Target, the STAS domain protein from Enterobacteriaceae: MTPQLTWTREADTLVLAGELDQDVLAPLWDARVEAMNGVTRIDLSQISRVDTGGLALLAHLVNQAKKQGNAVSLSGVNDKVYALAQLYNLPEDVLPRM

Starting antibody Fv, with heavy chain (HC) and light chain (LC) each numbered sequentially: VH: EVQLQQSGPVLVKPGASVKISCKASGYTFTDFNMHWVRQSNGKSLEWIGRINPESGSTSYKHNFKDKASLTVDKSSSTAYMELHSLTSEDSAVYYCAREDFFYWGQGTTLTVSS VL: QAVVTQESALTTSPGETVTLTCRSSTGAVIFPFGVNWVQEKPDHLFTGLIAGTFIRLPGVPARFSGSLIGDKAALTITGAQTEDEAIYFCALLLDSVRVFGGGTKLTVL

A model of the two together, with the target as the first chain:
Amino acid sequence: MTPQLTWTREADTLVLAGELDQDVLAPLWDARVEAMNGVTRIDLSQISRVDTGGLALLAHLVNQAKKQGNAVSLSGVNDKVYALAQLYNLPEDVLPRM
Amino acid sequence: EVQLQQSGPVLVKPGASVKISCKASGYTFTDFNMHWVRQSNGKSLEWIGRINPESGSTSYKHNFKDKASLTVDKSSSTAYMELHSLTSEDSAVYYCAREDFFYWGQGTTLTVSS
Amino acid sequence: QAVVTQESALTTSPGETVTLTCRSSTGAVIFPFGVNWVQEKPDHLFTGLIAGTFIRLPGVPARFSGSLIGDKAALTITGAQTEDEAIYFCALLLDSVRVFGGGTKLTVL
Repeated sequence: MTPQLTWTREADTLVLAGELDQDVLAPLWDARVEAMNGVTRIDLSQISRVDTGGLALLAHLVNQAKKQGNAVSLSGVNDKVYALAQLYNLPEDVLPRM
Repeated sequence: EVQLQQSGPVLVKPGASVKISCKASGYTFTDFNMHWVRQSNGKSLEWIGRINPESGSTSYKHNFKDKASLTVDKSSSTAYMELHSLTSEDSAVYYCAREDFFYWGQGTTLTVSS
Repeated sequence: QAVVTQESALTTSPGETVTLTCRSSTGAVIFPFGVNWVQEKPDHLFTGLIAGTFIRLPGVPARFSGSLIGDKAALTITGAQTEDEAIYFCALLLDSVRVFGGGTKLTVL
């Protein structure tokens, strides 16, 4: 199977599916302005794997939206993704637990 | 303590195939992709490809698609690279490296000689 | 066929700040979250330093940092130490393919 990352829009939620892996991130990065327009939540419940590049991209998207006055939260963060993010010392405000 | 232990040095004749192993310990094997890299004379590094040990999904640099085959054995936490149709130009040290190139195996020296 | 270009050698002194750079020889745009930096010490001892362009890997000293500067990826060592003498490789993601640079030999005198 070829690694994939896909995204869909459900109201104000950006739903990601597949792998957040640096090998497949470029299409989302290229589409980021349109994909993030009006987004307040990024749902990771259908993401099976995240690497360091994937975490860095997510942190960037959340921070960029915050600078534009849009609060964006993550949802569907499973224990594996959360543990990996803590191992790499990503900021807690990127990965809300509540 | 993460360790990647590779199989020992290999000396073969042109036209042969070899299988290099990389046994992982100290972490959950299926959580991280495994990459393969070689270092030839002149100290250049070449990325060969990678495998997702959970799904078996692979990606290869284009020039290695017919040269290398990556597999895993989940039960033994071991990644394998089989190299085909070897020539003297394939003589190098071959490394496995865990996702993000954080941890590396000790290298496997392959010598292809008549 | 993209080549990744790094300085072949740099010399610094203990306590100095040094920056190593890495770019595509064709000027191709670097995917901004796909840069890796790897250190090679004697006897082919390879260790990752930076992944995702900016993220220091666990246990890597805080003096190492990764960034983007224009069309280049950069590894900065703030307050170089004598044990930082090594060869440093970058790897870029170019057209979904991982490409290593030729390495920079850093000498700390």

All structures and outcomes here are model predictions, so experiments might show something different.

Trial 1. Following HC p.Asn33Ile + LC p.Gly34Ile + LC p.Arg98Leu, the target is predicted to be bound far more weakly than by the baseline, the starting design. In CDR-H1, isoleucine still lies against target Arg49 but cannot keep asparagine's hydrogen bond to Asp21. LC Ile34 reaches target Leu25 and Gly53, LC Leu98 gives up arginine's contact with Gln22, and the pose shifts. Greasy side chains may suit these polar target loops poorly.

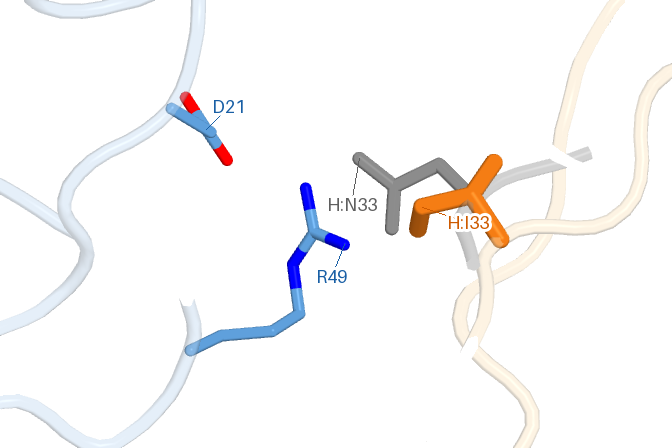
HC p.Asn33Ile beside target Asp21 and Arg49, with the old side chain gray, the new one orange and target residues blue. Only one of the repeated predictions is pictured each time, with dashes for its possible hydrogen bonds; the text follows the consensus of the predictions, so the two can differ.

Trial 2. With HC p.Phe32Trp + HC p.Ser57Asp + LC p.Ile55Val introduced, predicted affinity falls. HC Ser57 in CDR-H2 packs against target Met1 and hydrogen-bonds to its backbone, whereas aspartate only grazes it. HC Trp32 remains peripheral, and LC Val55 keeps target Thr52 and Tyr88. New hydrogen bonds to target Arg49 apparently fail to offset the losses, which include the HC Asn33 bond to Asp21.

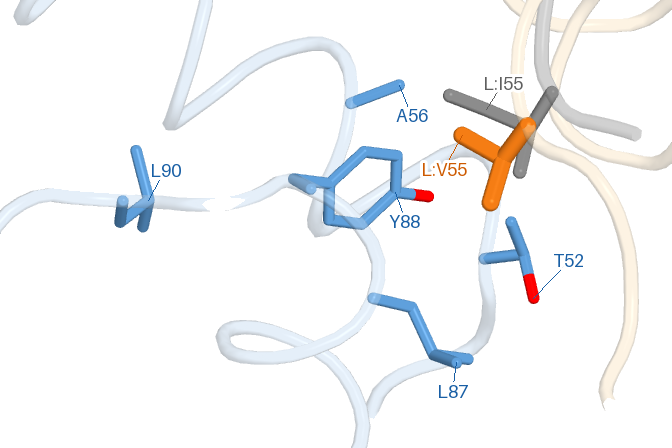
LC p.Ile55Val with target Thr52, Ala56, Leu87, Tyr88 and Leu90.

Trial 3. For the HC p.Arg50Asn + HC p.Asn52Ser + HC p.Asp100Arg variant, we'd expect much weaker binding than the baseline's. The original residues supply a salt bridge to target Asp23 and hydrogen bonds to Glu19 and Thr52, respectively. The variant cannot be placed reliably on the target, so its contacts are unknown. Replacing three polar anchors together may be too disruptive.

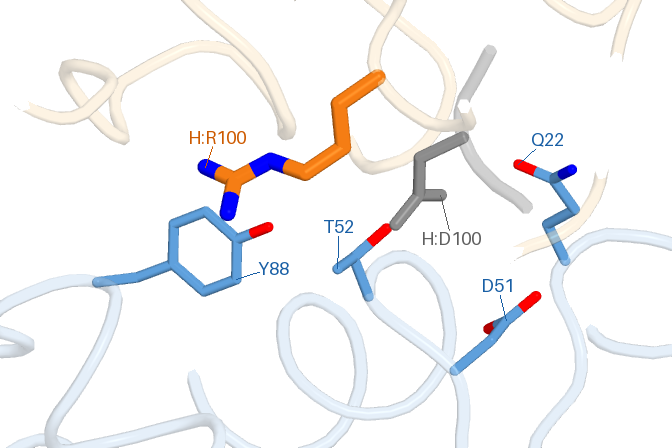
HC p.Asp100Arg with target Gln22, Asp51, Thr52 and Tyr88.

Trial 4. Following HC p.Arg50Tyr + LC p.Phe31Trp + LC p.Pro58Ala, modelled binding is weaker than the baseline's. Tyrosine in CDR-H2 reduces the salt bridge with target Asp23 to a hydrogen bond. LC Trp31 covers the same helical residues as phenylalanine, target Leu25, Ala26 and Trp29, while LC Ala58 keeps Leu87 but loses Tyr88. Both the lost charge and the thinner packing could contribute.

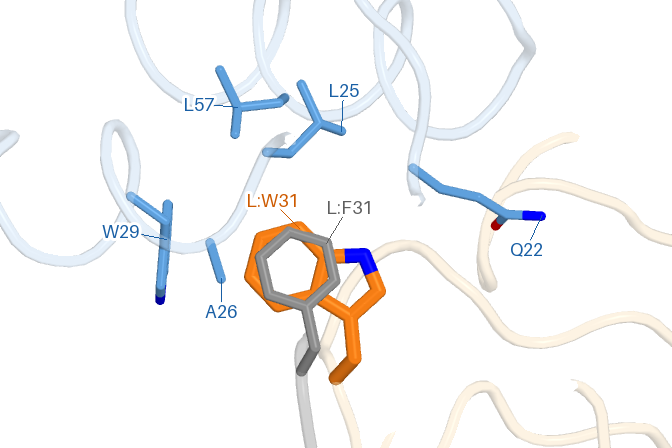
LC p.Phe31Trp with target Gln22, Leu25, Ala26, Trp29 and Leu57.

Trial 5. With HC p.Asn33Asp + LC p.Asp95Asn + LC p.Ser96Arg introduced, predicted affinity rises, and all three mutations enter the baseline. HC Asp33 trades the hydrogen bond to target Asp21 for a salt bridge with Arg49, despite the nearby negative charges of Asp21 and Asp51. In CDR-L3, Arg96 packs against target Asp23 and hydrogen-bonds to its backbone, where serine hardly reached. LC residue 95 makes no lasting contact in either form, and the pose shifts. Better charge matching is plausible, though no single mutation can be credited.

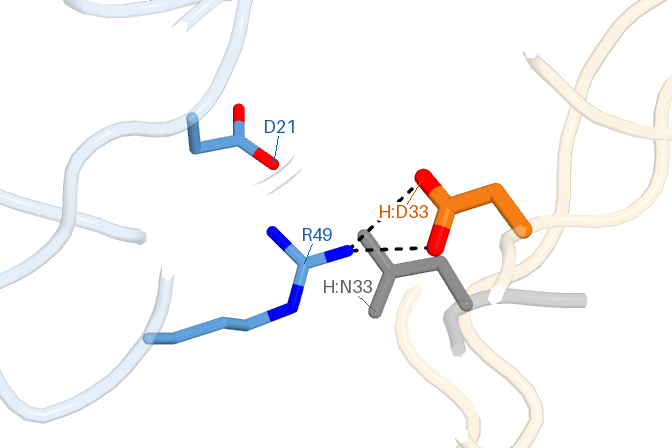
HC p.Asn33Asp with target Asp21 and Arg49.

Trial 6. For the LC p.Leu94Phe variant, we'd expect weaker binding than the baseline's. Neither side chain at this CDR-L3 position steadily touches the target. Elsewhere, a few contacts form and others go, including the backbone hydrogen bond from HC Asp31 to target Lys80. The ring may act indirectly, but the contacts leave the cause unclear.

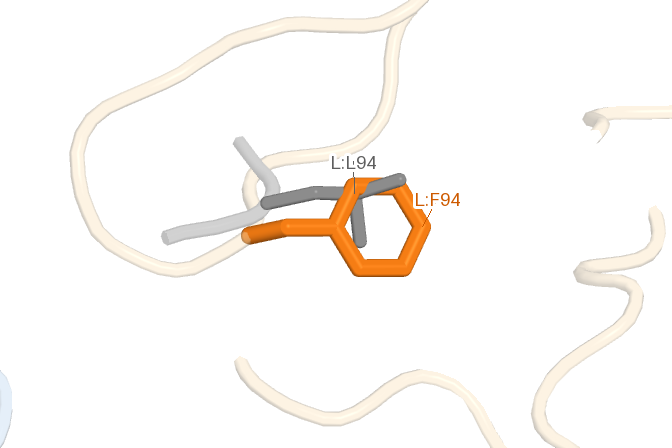
LC p.Leu94Phe, with no target residue close enough to draw.

Trial 7. Following LC p.Val29Ala, the target is predicted to be bound better than by the baseline, and the mutation is carried forward. This CDR-L1 position has no stable target contact before or after, so contacts do not explain the gain. A smaller side chain might help the loop present its nearby aromatic residues.

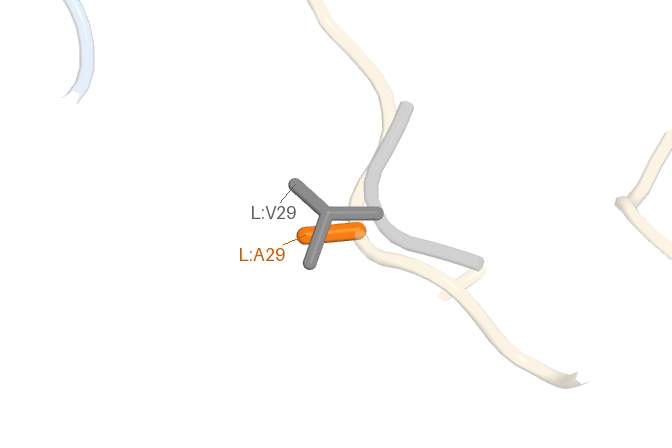
LC p.Val29Ala, with no target residue near enough to show.

Trial 8. With HC p.Arg50Lys + HC p.Glu99Tyr + LC p.Leu57Met introduced, computed affinity falls sharply. HC Lys50 keeps the salt bridges that arginine now makes with target Asp21 and Asp23, but loses Gln22. In CDR-H3, Tyr99 gains a hydrogen bond to target Tyr88 while giving up glutamate's bonds to the Thr52 side chain and backbone. LC Met57 still rests against target Tyr88. The Thr52 bonds may matter more than relieving the repulsion between HC Glu99 and target Asp51.

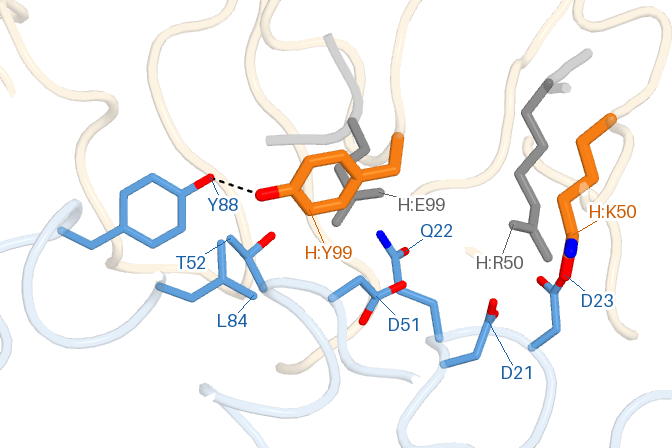
HC p.Glu99Tyr + HC p.Arg50Lys with target Asp21, Gln22, Asp23, Asp51, Thr52, Leu84 and Tyr88.

Trial 9. For the HC p.Arg50Gln + LC p.Leu93Tyr variant, we'd expect far weaker binding than the baseline's. Glutamine hydrogen-bonds to target Gln22 but forfeits both salt bridges. In CDR-L3, tyrosine exchanges leucine's packing against target Gln22 for a hydrogen bond to Asp23. Neutral hydrogen bonds seem a poor substitute for a positive charge against this acidic loop.

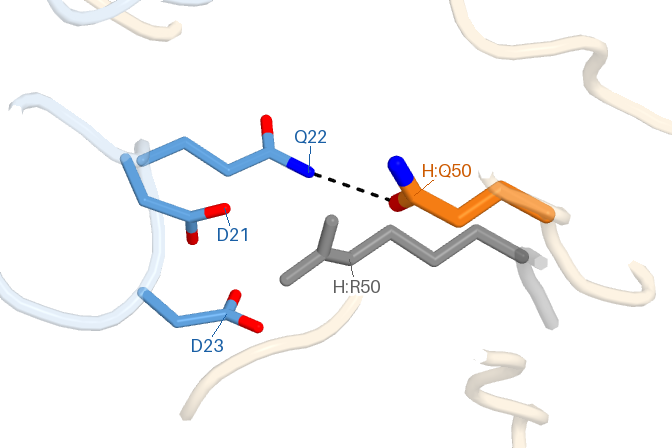
HC p.Arg50Gln with target Asp21, Gln22 and Asp23.

Trial 10. Following LC p.Gly52Pro + LC p.Arg96Val, predicted binding is much weaker than the baseline's. Glycine in CDR-L2 makes a backbone hydrogen bond to target His60, whereas proline sits against Thr52 and Gly53. LC Val96 scarcely reaches target Asp23. The pose shifts, and HC Arg50 loses its bridge to target Asp21. Proline's rigid backbone, the loss of the long arginine, or both could be responsible.

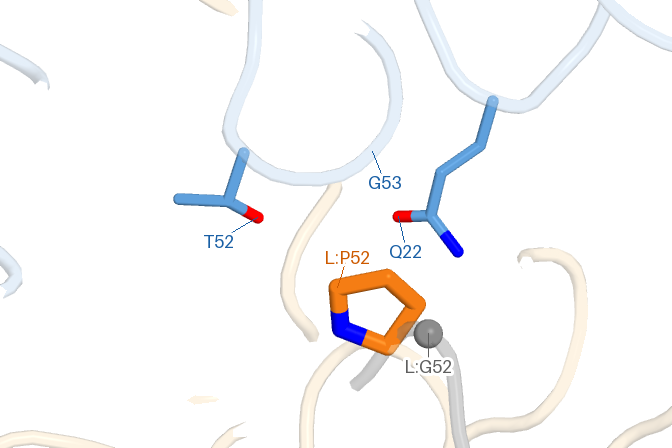
LC p.Gly52Pro with target Gln22, Thr52 and Gly53, the old binder overlaid on the new pose.

Trial 11. With HC p.Phe101Tyr + HC p.Phe102Ala introduced, predicted affinity rises, and both mutations join the baseline. Neither CDR-H3 position holds a target contact before or after, so the interface offers no direct explanation. The pair might alter how the loop supports neighboring HC Glu99 and Asp100.

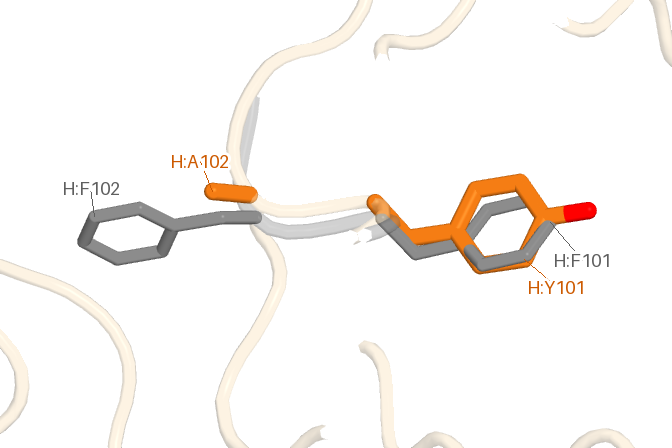
HC p.Phe101Tyr + HC p.Phe102Ala, with no target residue within drawing range.

Trial 12. For the HC p.Arg50Ser + LC p.Leu93Ile variant, we'd expect much weaker binding than the baseline's. Short, neutral serine loses arginine's hold on target Asp21, Gln22 and Asp23, and LC Arg96 also stops packing against Asp23. Since LC Ile93 preserves the contact with target Gln22, the missing HC arginine is the likelier cause.

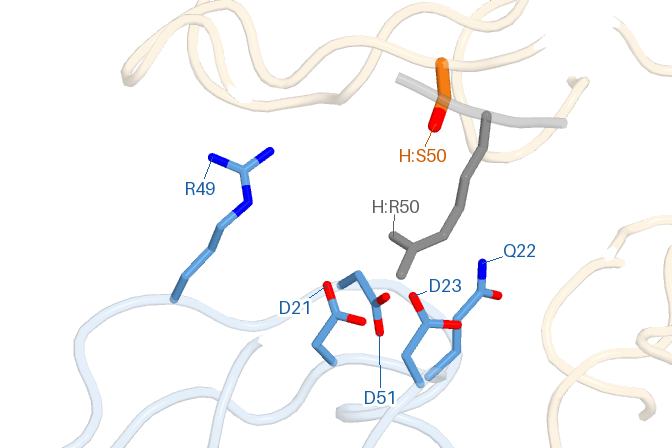
HC p.Arg50Ser with target Asp21, Gln22, Asp23, Arg49 and Asp51.

Trial 13. Following LC p.Leu93Met, the target is predicted to be bound about as well as by the baseline, which keeps leucine. Methionine only brushes target Gln22, and HC Arg50 also loses its packing there. Close packing against this glutamine therefore appears to contribute little.

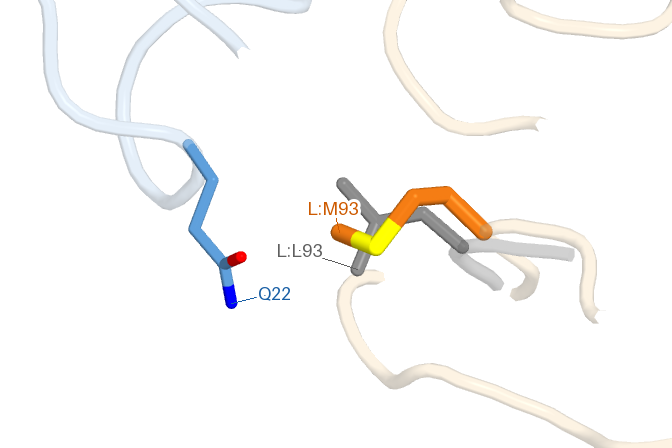
LC p.Leu93Met with target Gln22.

Trial 14. With HC p.Arg50Lys + LC p.Ile55Thr + LC p.Arg56Tyr introduced, modelled affinity drops steeply. Lysine this time bridges only to target Asp23. In CDR-L2, the smaller, polar Thr55 loses isoleucine's packing against target Ala56, Tyr88 and Leu90, and neighboring LC Phe54 loses Val94. LC residue 56 stays at the fringe of target Tyr88. Both the charged anchor and the hydrophobic patch appear to suffer.

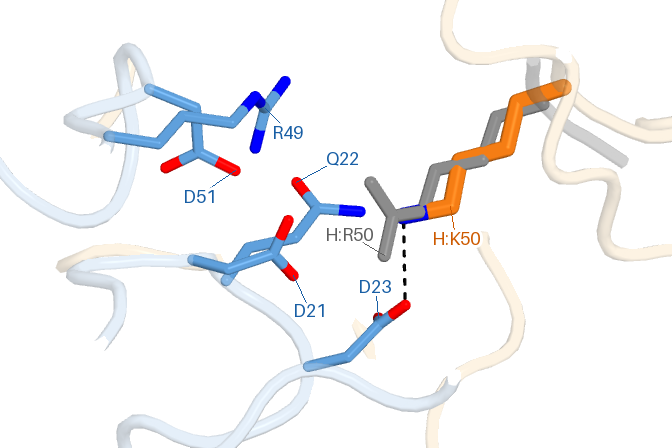
HC p.Arg50Lys with target Asp21, Gln22, Asp23, Arg49 and Asp51.

Trial 15. For the HC p.Phe32Ser + LC p.Phe33Leu + LC p.Leu57Ile variant, we'd expect far weaker binding than the baseline's. Serine in CDR-H1 loses the ring's packing against target Leu84, and the adjacent backbone bond to Lys80 disappears. LC Leu33 keeps target Leu25, Trp29, Ala56 and Leu57 and adds Gly53, while LC Ile57 keeps Tyr88. The CDR-H1 losses are the clearest, though leucine may also fill its hydrophobic site less well than phenylalanine.

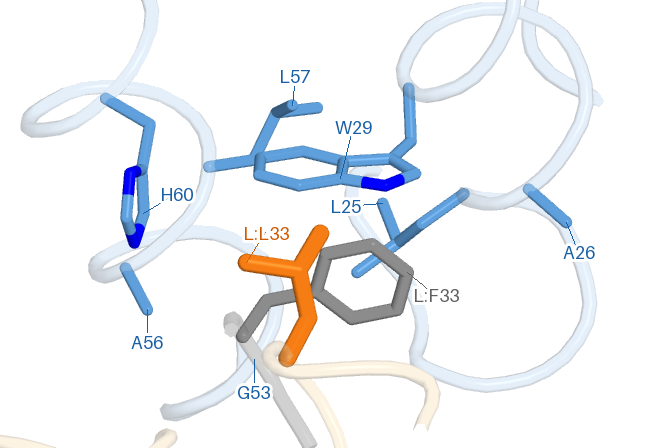
LC p.Phe33Leu with target Leu25, Ala26, Trp29, Gly53, Ala56, Leu57 and His60.

The best design overall is the trial 11 baseline, which has a confidently modelled interface and is predicted to bind far better than the start. It carries HC p.Asn33Asp + HC p.Phe101Tyr + HC p.Phe102Ala + LC p.Val29Ala + LC p.Asp95Asn + LC p.Ser96Arg.

Final sequence: VH: EVQLQQSGPVLVKPGASVKISCKASGYTFTDFDMHWVRQSNGKSLEWIGRINPESGSTSYKHNFKDKASLTVDKSSSTAYMELHSLTSEDSAVYYCAREDYAYWGQGTTLTVSS VL: QAVVTQESALTTSPGETVTLTCRSSTGAAIFPFGVNWVQEKPDHLFTGLIAGTFIRLPGVPARFSGSLIGDKAALTITGAQTEDEAIYFCALLLNRVRVFGGGTKLTVL

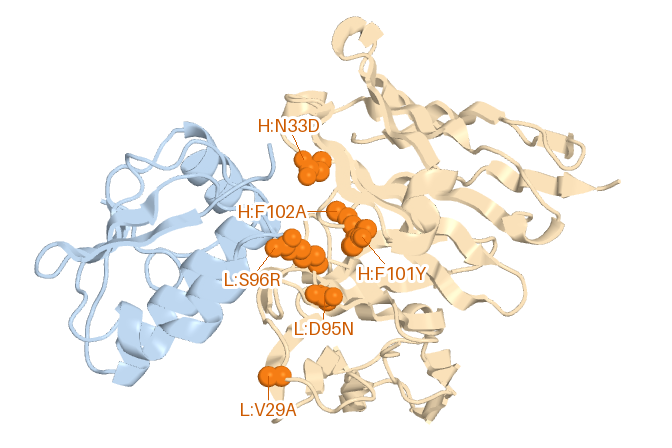
The final complex, with the target pale blue, the binder pale orange and side chains that differ from the start as orange spheres.

Against this target's polar loops, the predictions favor matched charges: arginine at HC 50 for target Asp21 and Asp23, aspartate at HC 33 for Arg49, and arginine at LC 96 beside Asp23. They also favor keeping HC Glu99 and Asp100 as hydrogen-bond partners for target Thr52 and Tyr88. Every variant replacing HC Arg50 fares worse, even with lysine, although each carries other mutations too.

Against the helices, the favored design presents hydrophobic side chains. LC Phe31, Pro32 and Phe33 surround target Trp29, LC Phe54 meets Ala59 and His60, LC Ile55, Leu57 and Pro58 gather around Tyr88, and HC Phe32 covers Leu84. Small residues at LC 29 and HC 102 and tyrosine at HC 101 accompany predicted gains without touching the target, and LC 93 tolerates methionine. The predictions argue against extra bulk at LC 94 and, less certainly because these mutations come in combinations, against removing the charged anchors, placing proline at LC 52, or putting small polar residues at HC 32 or LC 55.